# Mutating a minibinder against the Clp protease proteolytic subunit

The target was the ATP-dependent Clp protease proteolytic subunit.

Target sequence: MKSMMEPQGLGLVPMVVEQSGRGERAYDIYSRLLKERIVFLVGPVTDESANLVVAQMLFLESENPDKDIHFYINSPGGSITAGMSIYDTMNFIKPDVSTLCIGQAASMGAFLLAAGTHGKRFALENSRVMIHQPLLYGGGLSGQVTDIEIHARELVKVKAKMNELLAKHSGQTLERVQSDTERDNFMSAEEARAYGMIDKVLSSRRDVTA

Starting binder: MELTEEEEASLAKFLILYRILQQTKRAGNSRRNRAFMPFVRLLMRRYLRKLPPEVQRRYARYIQ

Predicted complex (target, then binder):
């Protein structure tokens, strides 16, 4: 019988069993990986997913402020404000935050990938990275002309800020980033490395270091 | 009262977690939210304990 407490979309979260000095202990796989200082962003950047990531990063800092956090990203992007909460937390906490792209890092996901600690930003060999300007979700702007203008100006400011930060993290000029994000810009892992989104492409066990 | 830089950072982290707690409450009483809220409250207590006793008393009610 399915538990009324079990989330419908997450009813298949696998459990792992760990033997300890007091016997067996069962964890969901994500709680077990958190013990290894691994934090996942899988799927869209939303208030809910960002809150979980932020809380997990703060937890890991509270456990040990001097050990790296390993931030694994497989995301198409999403909410800029939610993503900025993750970004600001990554920079606010003491541990270095290593980033790893698995599958894809697009839009806000690519931004967070590049925001990892310099020298500790990775992508698996067949992953993809995509950058572009901020999008307006929900089918556009509506209302009085003055209200539309106010919202459009805010989007322009967000675009400018995001391009400035991406230029900072990639090492590209602001002009280059402005041009390269005007439309969807898809990159292979190696192209992303050459652009400055990541520091190293991981293609075998020999490439993995602690 | 003046806080050290480290105490100000701890208070900021406490308030970030408070915002997360409030957003989670508004999202409803799902199984995930019921599991997540105690975790957030634990972290709020950890950061609050790094602060002077006067500040701890002022902010203790926020953990509800």
């Amino acid at each position: 019988m399915k538990s009324m407490m079990e989330p419908q979309g997450l009813g298949l979260v696998p459990m792992v069993v760990e033997q300890s000095g007091r016997g067996e202990r069962a964890y969901d796989i994500y709680s077990r990986l958190l013990k290894e200082r691994i934090v996942f962003l899988v799927g869209p950047v939303t208030d809910e997913s960002a809150n979980l990531v932020v809380a997990q990063m703060l937890f890991l800092e509270s456990e040990n402020p001097d050990k790296d956090i390993h931030f694994y990203i497989n995301s198409p992007g999403g909410s800029i404000t939610a993503g900025m909460s993750i970004y600001d937390t990554m920079n606010f906490i003491k541990p270095d935050v290593s980033t790893l792209c698995i599958g894809q890092a697009a839009s806000m996901g690519a931004f967070l990938l590049a925001a990892g600690t310099h020298g500790k930003r990775f992508a698996l060999e067949n992953s993809r990275v995509m950058i572009h300007q901020p999008l307006l979700y929900g089918g556009g702007l509506s209302g009085q002309v003055t209200d539309i203008e106010i919202h459009a100006r805010e989007l322009v400011k967000v675009k400018a800020k995001m391009n400035e930060l991406l230029a900072k993290h990639s090492g590209q000029t602001l002009e280059r980033v402005q041009s390269d994000t005007e439309r969807d810009n898809f990159m292979s892992a190696e192209e992303a490395r050459a652009y400055g989104m990541i520091d190293k492409v991981l293609s075998s066990r020999r490439d993995v270091t602690a | 009262m003046e806080l050290t830089e480290e105490e100000e950072a701890s208070l900021a982290k406490f308030l970030i977690l408070y915002r997360i707690l409030q957003q989670t409450k508004r999202a409803g009483n799902s199984r995930r939210n019921r599991a997540f809220m105690p975790f957030v409250r634990l972290l709020m207590r950890r950061y609050l304990r790094k602060l002077p006793p006067e500040v701890q008393r002022r902010y203790a009610r926020y953990i509800q």

All structures and effects on binding described here were predicted by a model, and none was measured at the bench.

## F39W

Let us begin on the binder's second helix, where F39 lay against the target's A55 and F59. The mutation F39W ranked about level with the starting design, which remained the reference, meaning the best design so far.

Tryptophan kept those partners and also reached the target's M4, M5 and Q56. Elsewhere, the binder's R32 gained a hydrogen bond to the backbone of target E6, while its F36 lost target N51. The site apparently had room for a larger ring without rewarding it.

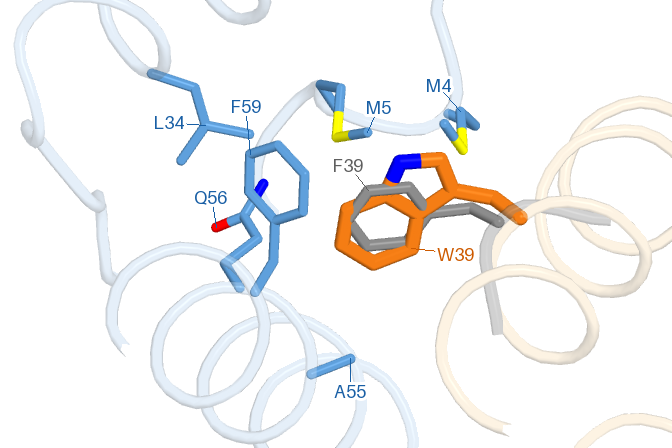
F39W is shown with the old side chain in gray, the new one in orange, and target residues including M4, M5, A55, Q56 and F59 in blue. These views use one predicted model apiece and draw its polar contacts as dashes; the discussion ignores those that don't recur across predictions.

## R31N

On the same helix, R31 had no lasting contact with the target. R31N was computed to be neutral, and we kept the reference. Asparagine found no partner either, so the positive charge probably mattered little here.

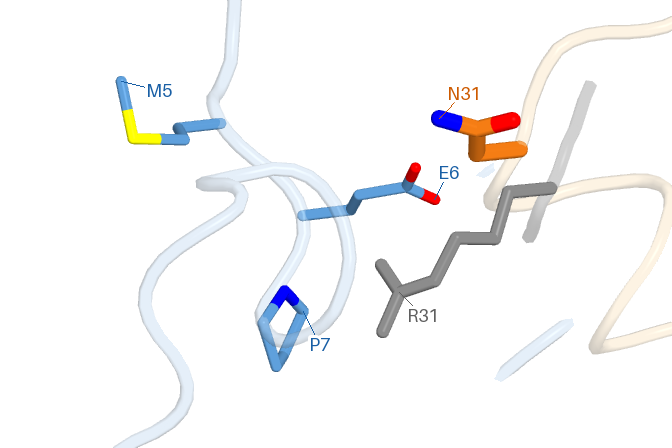
R31N is shown near the target's M5, E6 and P7.

## F39M

Back at binder position 39, F39M exchanged the ring touching target A55 and F59 for a flexible chain. This variant ranked worse and was dropped.

Methionine reached the target's M4, M5, Q56 and F59, but lost A55. Since tryptophan had been tolerated, we might infer that a broad, rigid ring suited this surface better than a slender chain.

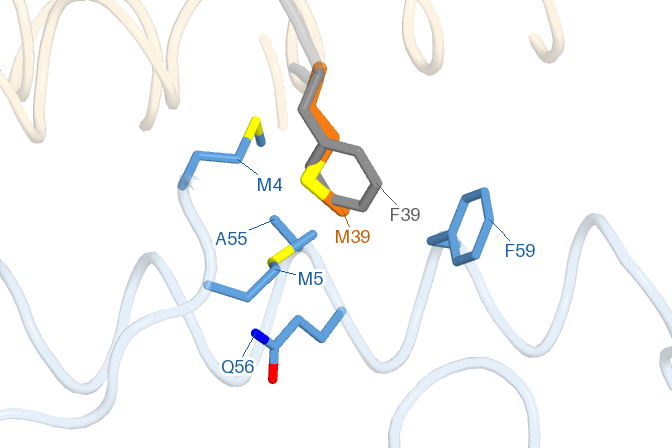
F39M is shown with the target's M4, M5, A55, Q56 and F59.

## I20F, F39M and L43F

Here three mutations came together. I20F, on the first helix, replaced a residue touching target N51 and V54, while F39M and L43F replaced residues that both met target A55 and F59. The combination was computed to be strongly unfavorable, and the reference stood.

The model could not place this binder reliably. Two new rings may have crowded the interface, but F39M was already costly alone, and we cannot apportion the blame.

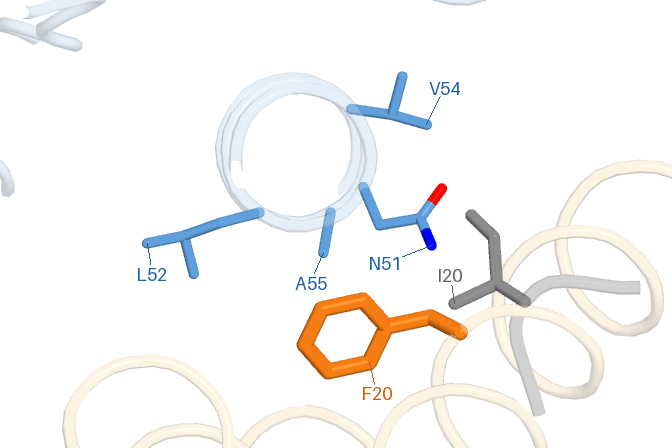
I20F is shown with the target's N51, L52, V54 and A55.

## A35E

Next, A35E put a long, acidic side chain on the second helix, where alanine had made no regular target contact. It ranked better and became the reference.

Glutamate rested against the target's M4, and the binder's R32 gained contacts with target M4 and G9. No new salt bridge to the target appeared, so the benefit may have come from the longer side chain helping to hold the target's N-terminal loop.

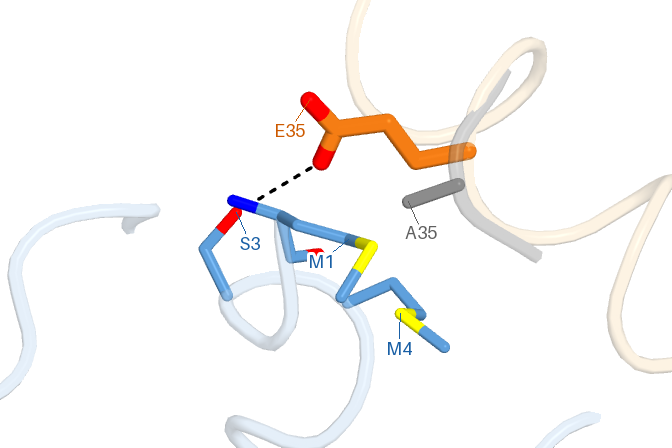
A35E is shown beside the target's M1, S3 and M4.

## Y47F

The binder's Y47 touched target L58 and S62, and hydrogen-bonded to E61 and the backbone of L58. Y47F removed its hydroxyl group. The ranking hardly moved, so tyrosine stayed.

Phenylalanine lost both hydrogen bonds but still lay against L58 and S62. The ring seemed to be what counted, perhaps because hydrogen bonds to the target partly just replace those to water.

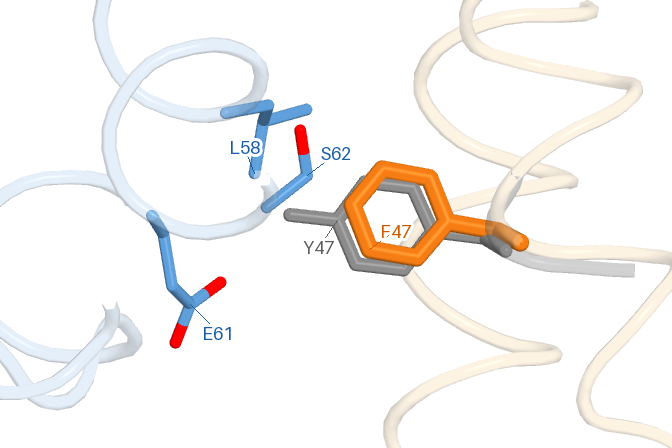
Y47F is shown with the target's L58, E61 and S62.

## I16L

On the first helix, I16 leaned on the target's F92. The mutation I16L made no real computed difference and was not retained. Leucine touched target V54 instead, plausibly trading one hydrophobic contact for an equivalent one.

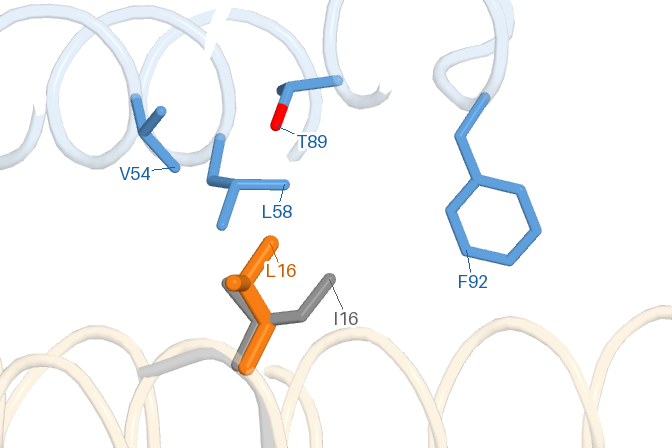
I16L is shown among the target's V54, L58, T89 and F92.

## K13E, Q23N and R46S

Now consider three polar binder residues. K13 touched target L58 and F92 and formed a salt bridge with E61, while Q23 hydrogen-bonded to target N51. R46 touched target F59, hydrogen-bonded to S62 and paired with E63. Together, K13E, Q23N and R46S ranked far worse, and we set them aside.

No dependable binding arrangement emerged. The variant removed the positive partners of E61 and E63 and put a negative charge near E61, which could explain the result, although no single mutation was isolated.

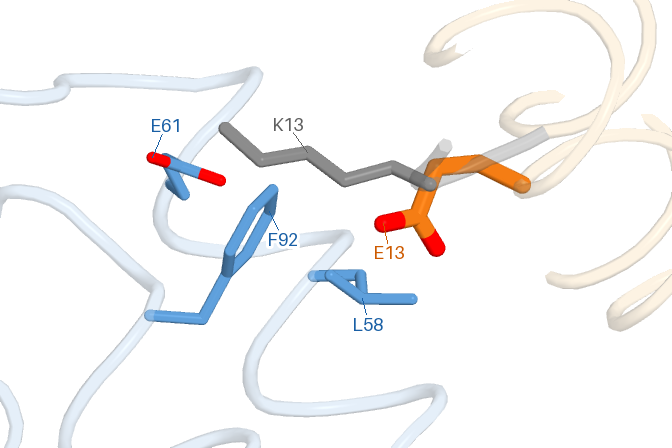
K13E is shown with the target's L58, E61 and F92.

## R46N

R46N changed only the binder arginine that met the target's F59, S62 and E63. It was computed to be unfavorable, leaving the reference unchanged.

The shorter, neutral asparagine held none of those contacts, and the binder's E35 also lost target M4. In this background, arginine's reach and charge appeared useful.

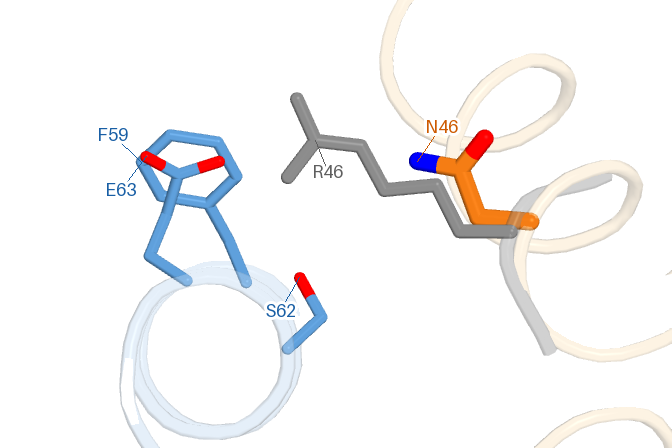
R46N is shown with the target's F59, S62 and E63.

## I20T

The binder's I20 sat against target N51 and V54, and I20T made it smaller and polar. The variant ranked far below the reference and was discarded.

Threonine kept N51 but lost V54, while the binder's R32 lost target G9. Both residues branch at the beta carbon, so isoleucine's greater hydrophobic bulk was probably what mattered.

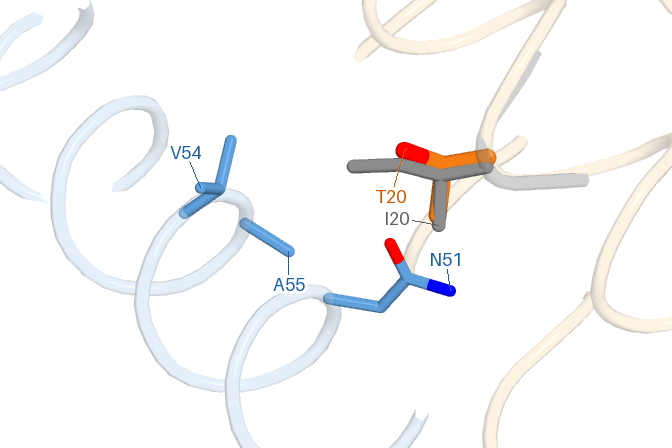
I20T is shown with the target's N51, V54 and A55.

## L17F

About one helical turn away, L17 touched the target's L58. L17F proved strongly unfavorable in the computation, so leucine remained.

Phenylalanine touched both A55 and L58 on the target, yet the binder's R32 lost target M4 and G9, and its E35 lost M4. The ring may have nudged the binder out of position. Notice that a local gain in contact came with losses farther away.

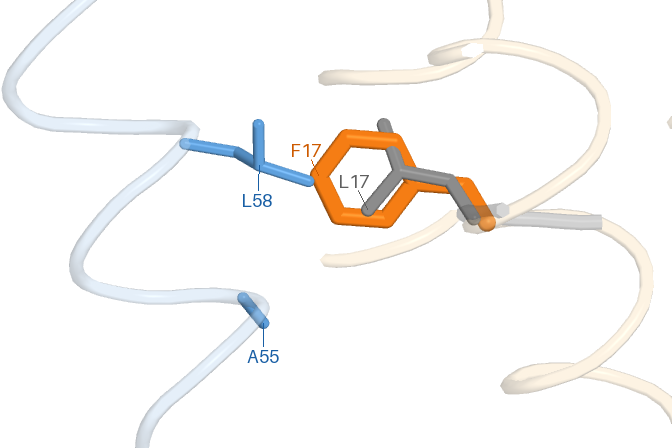
L17F is shown with the target's A55 and L58.

## F36M

On the second helix, F36 spanned the target's M4, N51, L52 and A55. With F36M the design ranked worse, and the reference held.

Methionine retained only N51 and L52. The binder's E35 and F39 also lost target M4, and its R32 lost G9. The ring had probably helped seat the target's N-terminal loop beside the target helix.

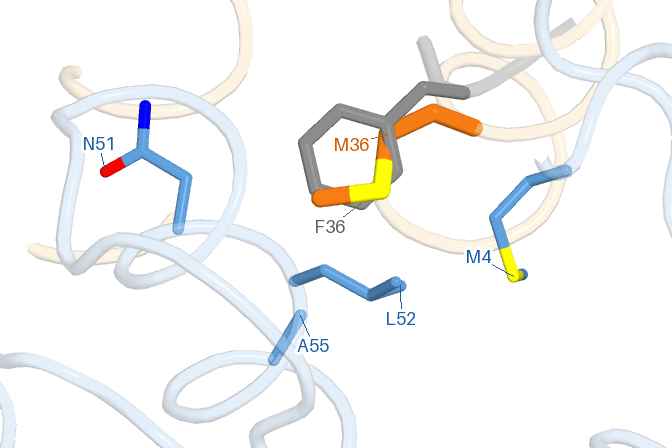
F36M is shown with the target's M4, N51, L52 and A55.

## Q23E, P38A and L43V

This variant combined Q23E, at the residue hydrogen-bonded to target N51; P38A, at a proline without persistent target contact; and L43V, at a leucine touching target A55 and F59. The set was computed to be favorable, and all three entered the reference.

E23 preserved the hydrogen bond, A38 still had no partner, and V43 met target L58 and F59. The binder's A9 gained target F92, and its F39 gained L34 and Q56. Removing proline may have regularized the second helix, and valine may have let it settle differently, but the credit belonged to the set.

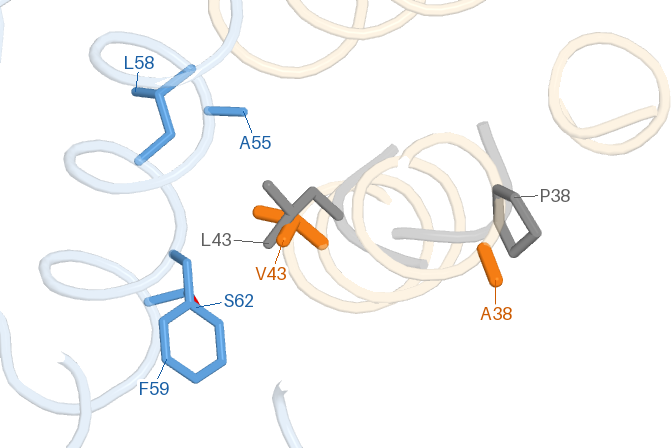
L43V and P38A are shown with the target's A55, L58, F59 and S62.

## R46N in the new reference

R46N then returned, again replacing an arginine that met target F59, S62 and E63. This time it ranked about the same as the reference, which kept its arginine.

Asparagine lost F59 and the E63 salt bridge, but now touched and hydrogen-bonded to S62. The intervening mutations may have brought it within reach, suggesting that arginine's value depended on its surroundings.

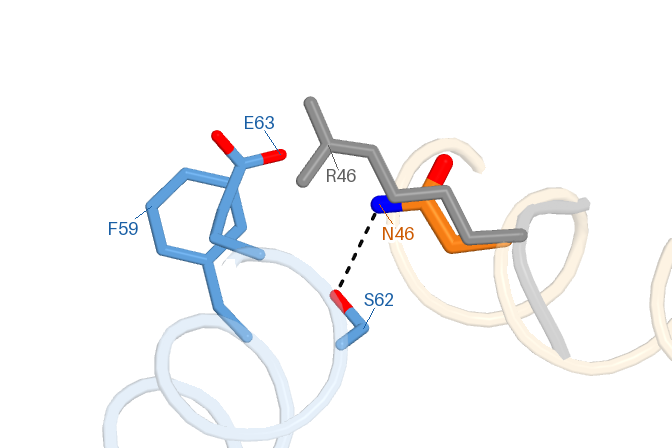
R46N is shown in this background with the target's F59, S62 and E63.

## Y18H

Y18, on the binder's first helix, did not consistently touch the target. Y18H ranked better and was carried forward as the reference. Histidine made no stable target contact either, so the contacts did not explain the gain.

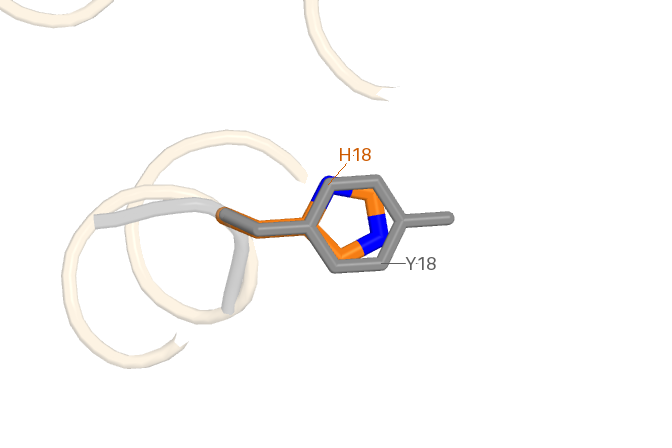
Y18H is shown with no target residue close enough to be drawn.

## F39A

By now the binder's F39 touched target M4, M5, L34, A55, Q56 and F59. F39A cut it back to a methyl group. The computed effect was unfavorable, and phenylalanine stayed.

Alanine kept only M4, and the binder's R32 lost target M4, G9 and a hydrogen bond to the S3 backbone. Taken with the tryptophan and methionine variants, this suggested that the site needed an aromatic ring.

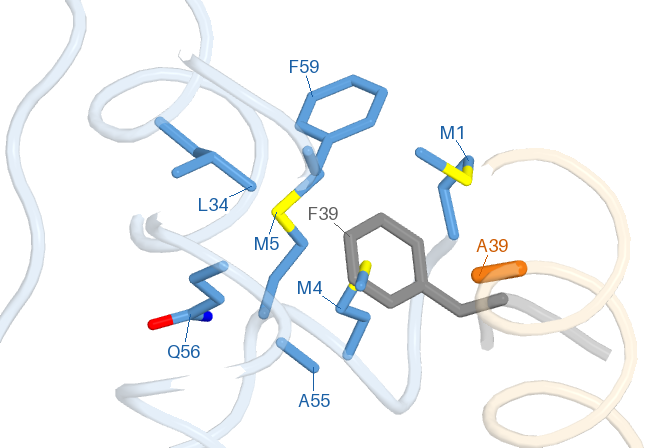
F39A is shown with target residues including M4, M5, L34, A55, Q56 and F59.

## The resulting design

The best design carried Y18H, Q23E, A35E, P38A and L43V. It ranked far better than the start, with a confidently predicted interface.

Final binder: MELTEEEEASLAKFLILHRILQETKRAGNSRRNREFMAFVRLVMRRYLRKLPPEVQRRYARYIQ

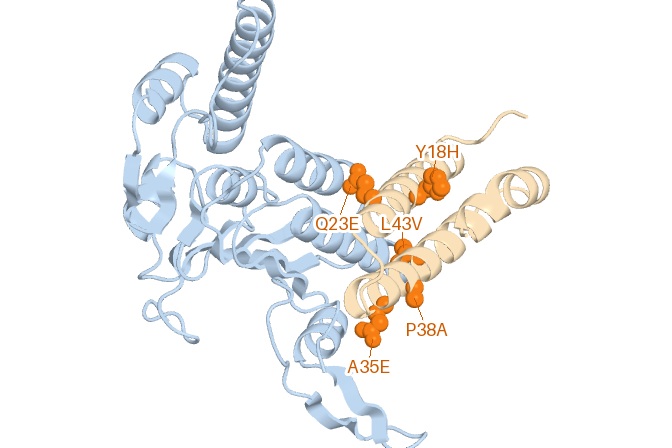
The whole final complex is shown with the target in pale blue, the binder in pale orange, and side chains that differ from the start as orange spheres.

## What this target wants

The predictions favored a hydrophobic face against the target helix spanning N51 to F59. Binder positions 17 and 20 suited leucine and isoleucine, while 36 and 39 suited aromatic rings that also reached the target's N-terminal loop. Glutamate at 35 helped engage that loop, alongside the binder's R32, which also paired with target E48. Position 47 accepted tyrosine or phenylalanine, and 16 accepted isoleucine or leucine.

Among the polar contacts, the binder's K13 paired with target E61, and E23 hydrogen-bonded to N51, though neither was tested alone. Arginine at 46 was the safer choice, with an advantage that depended on context. H18 was favored without a clear explanation, and E23, A38 and V43 were favored as a group.

The predictions argued against a ring at binder position 17, a small polar residue at 20, and loss of the ring at 36 or 39. They also discouraged the combined changes that added bulk at 20 and 43 or stripped positive charge from 13 and 46.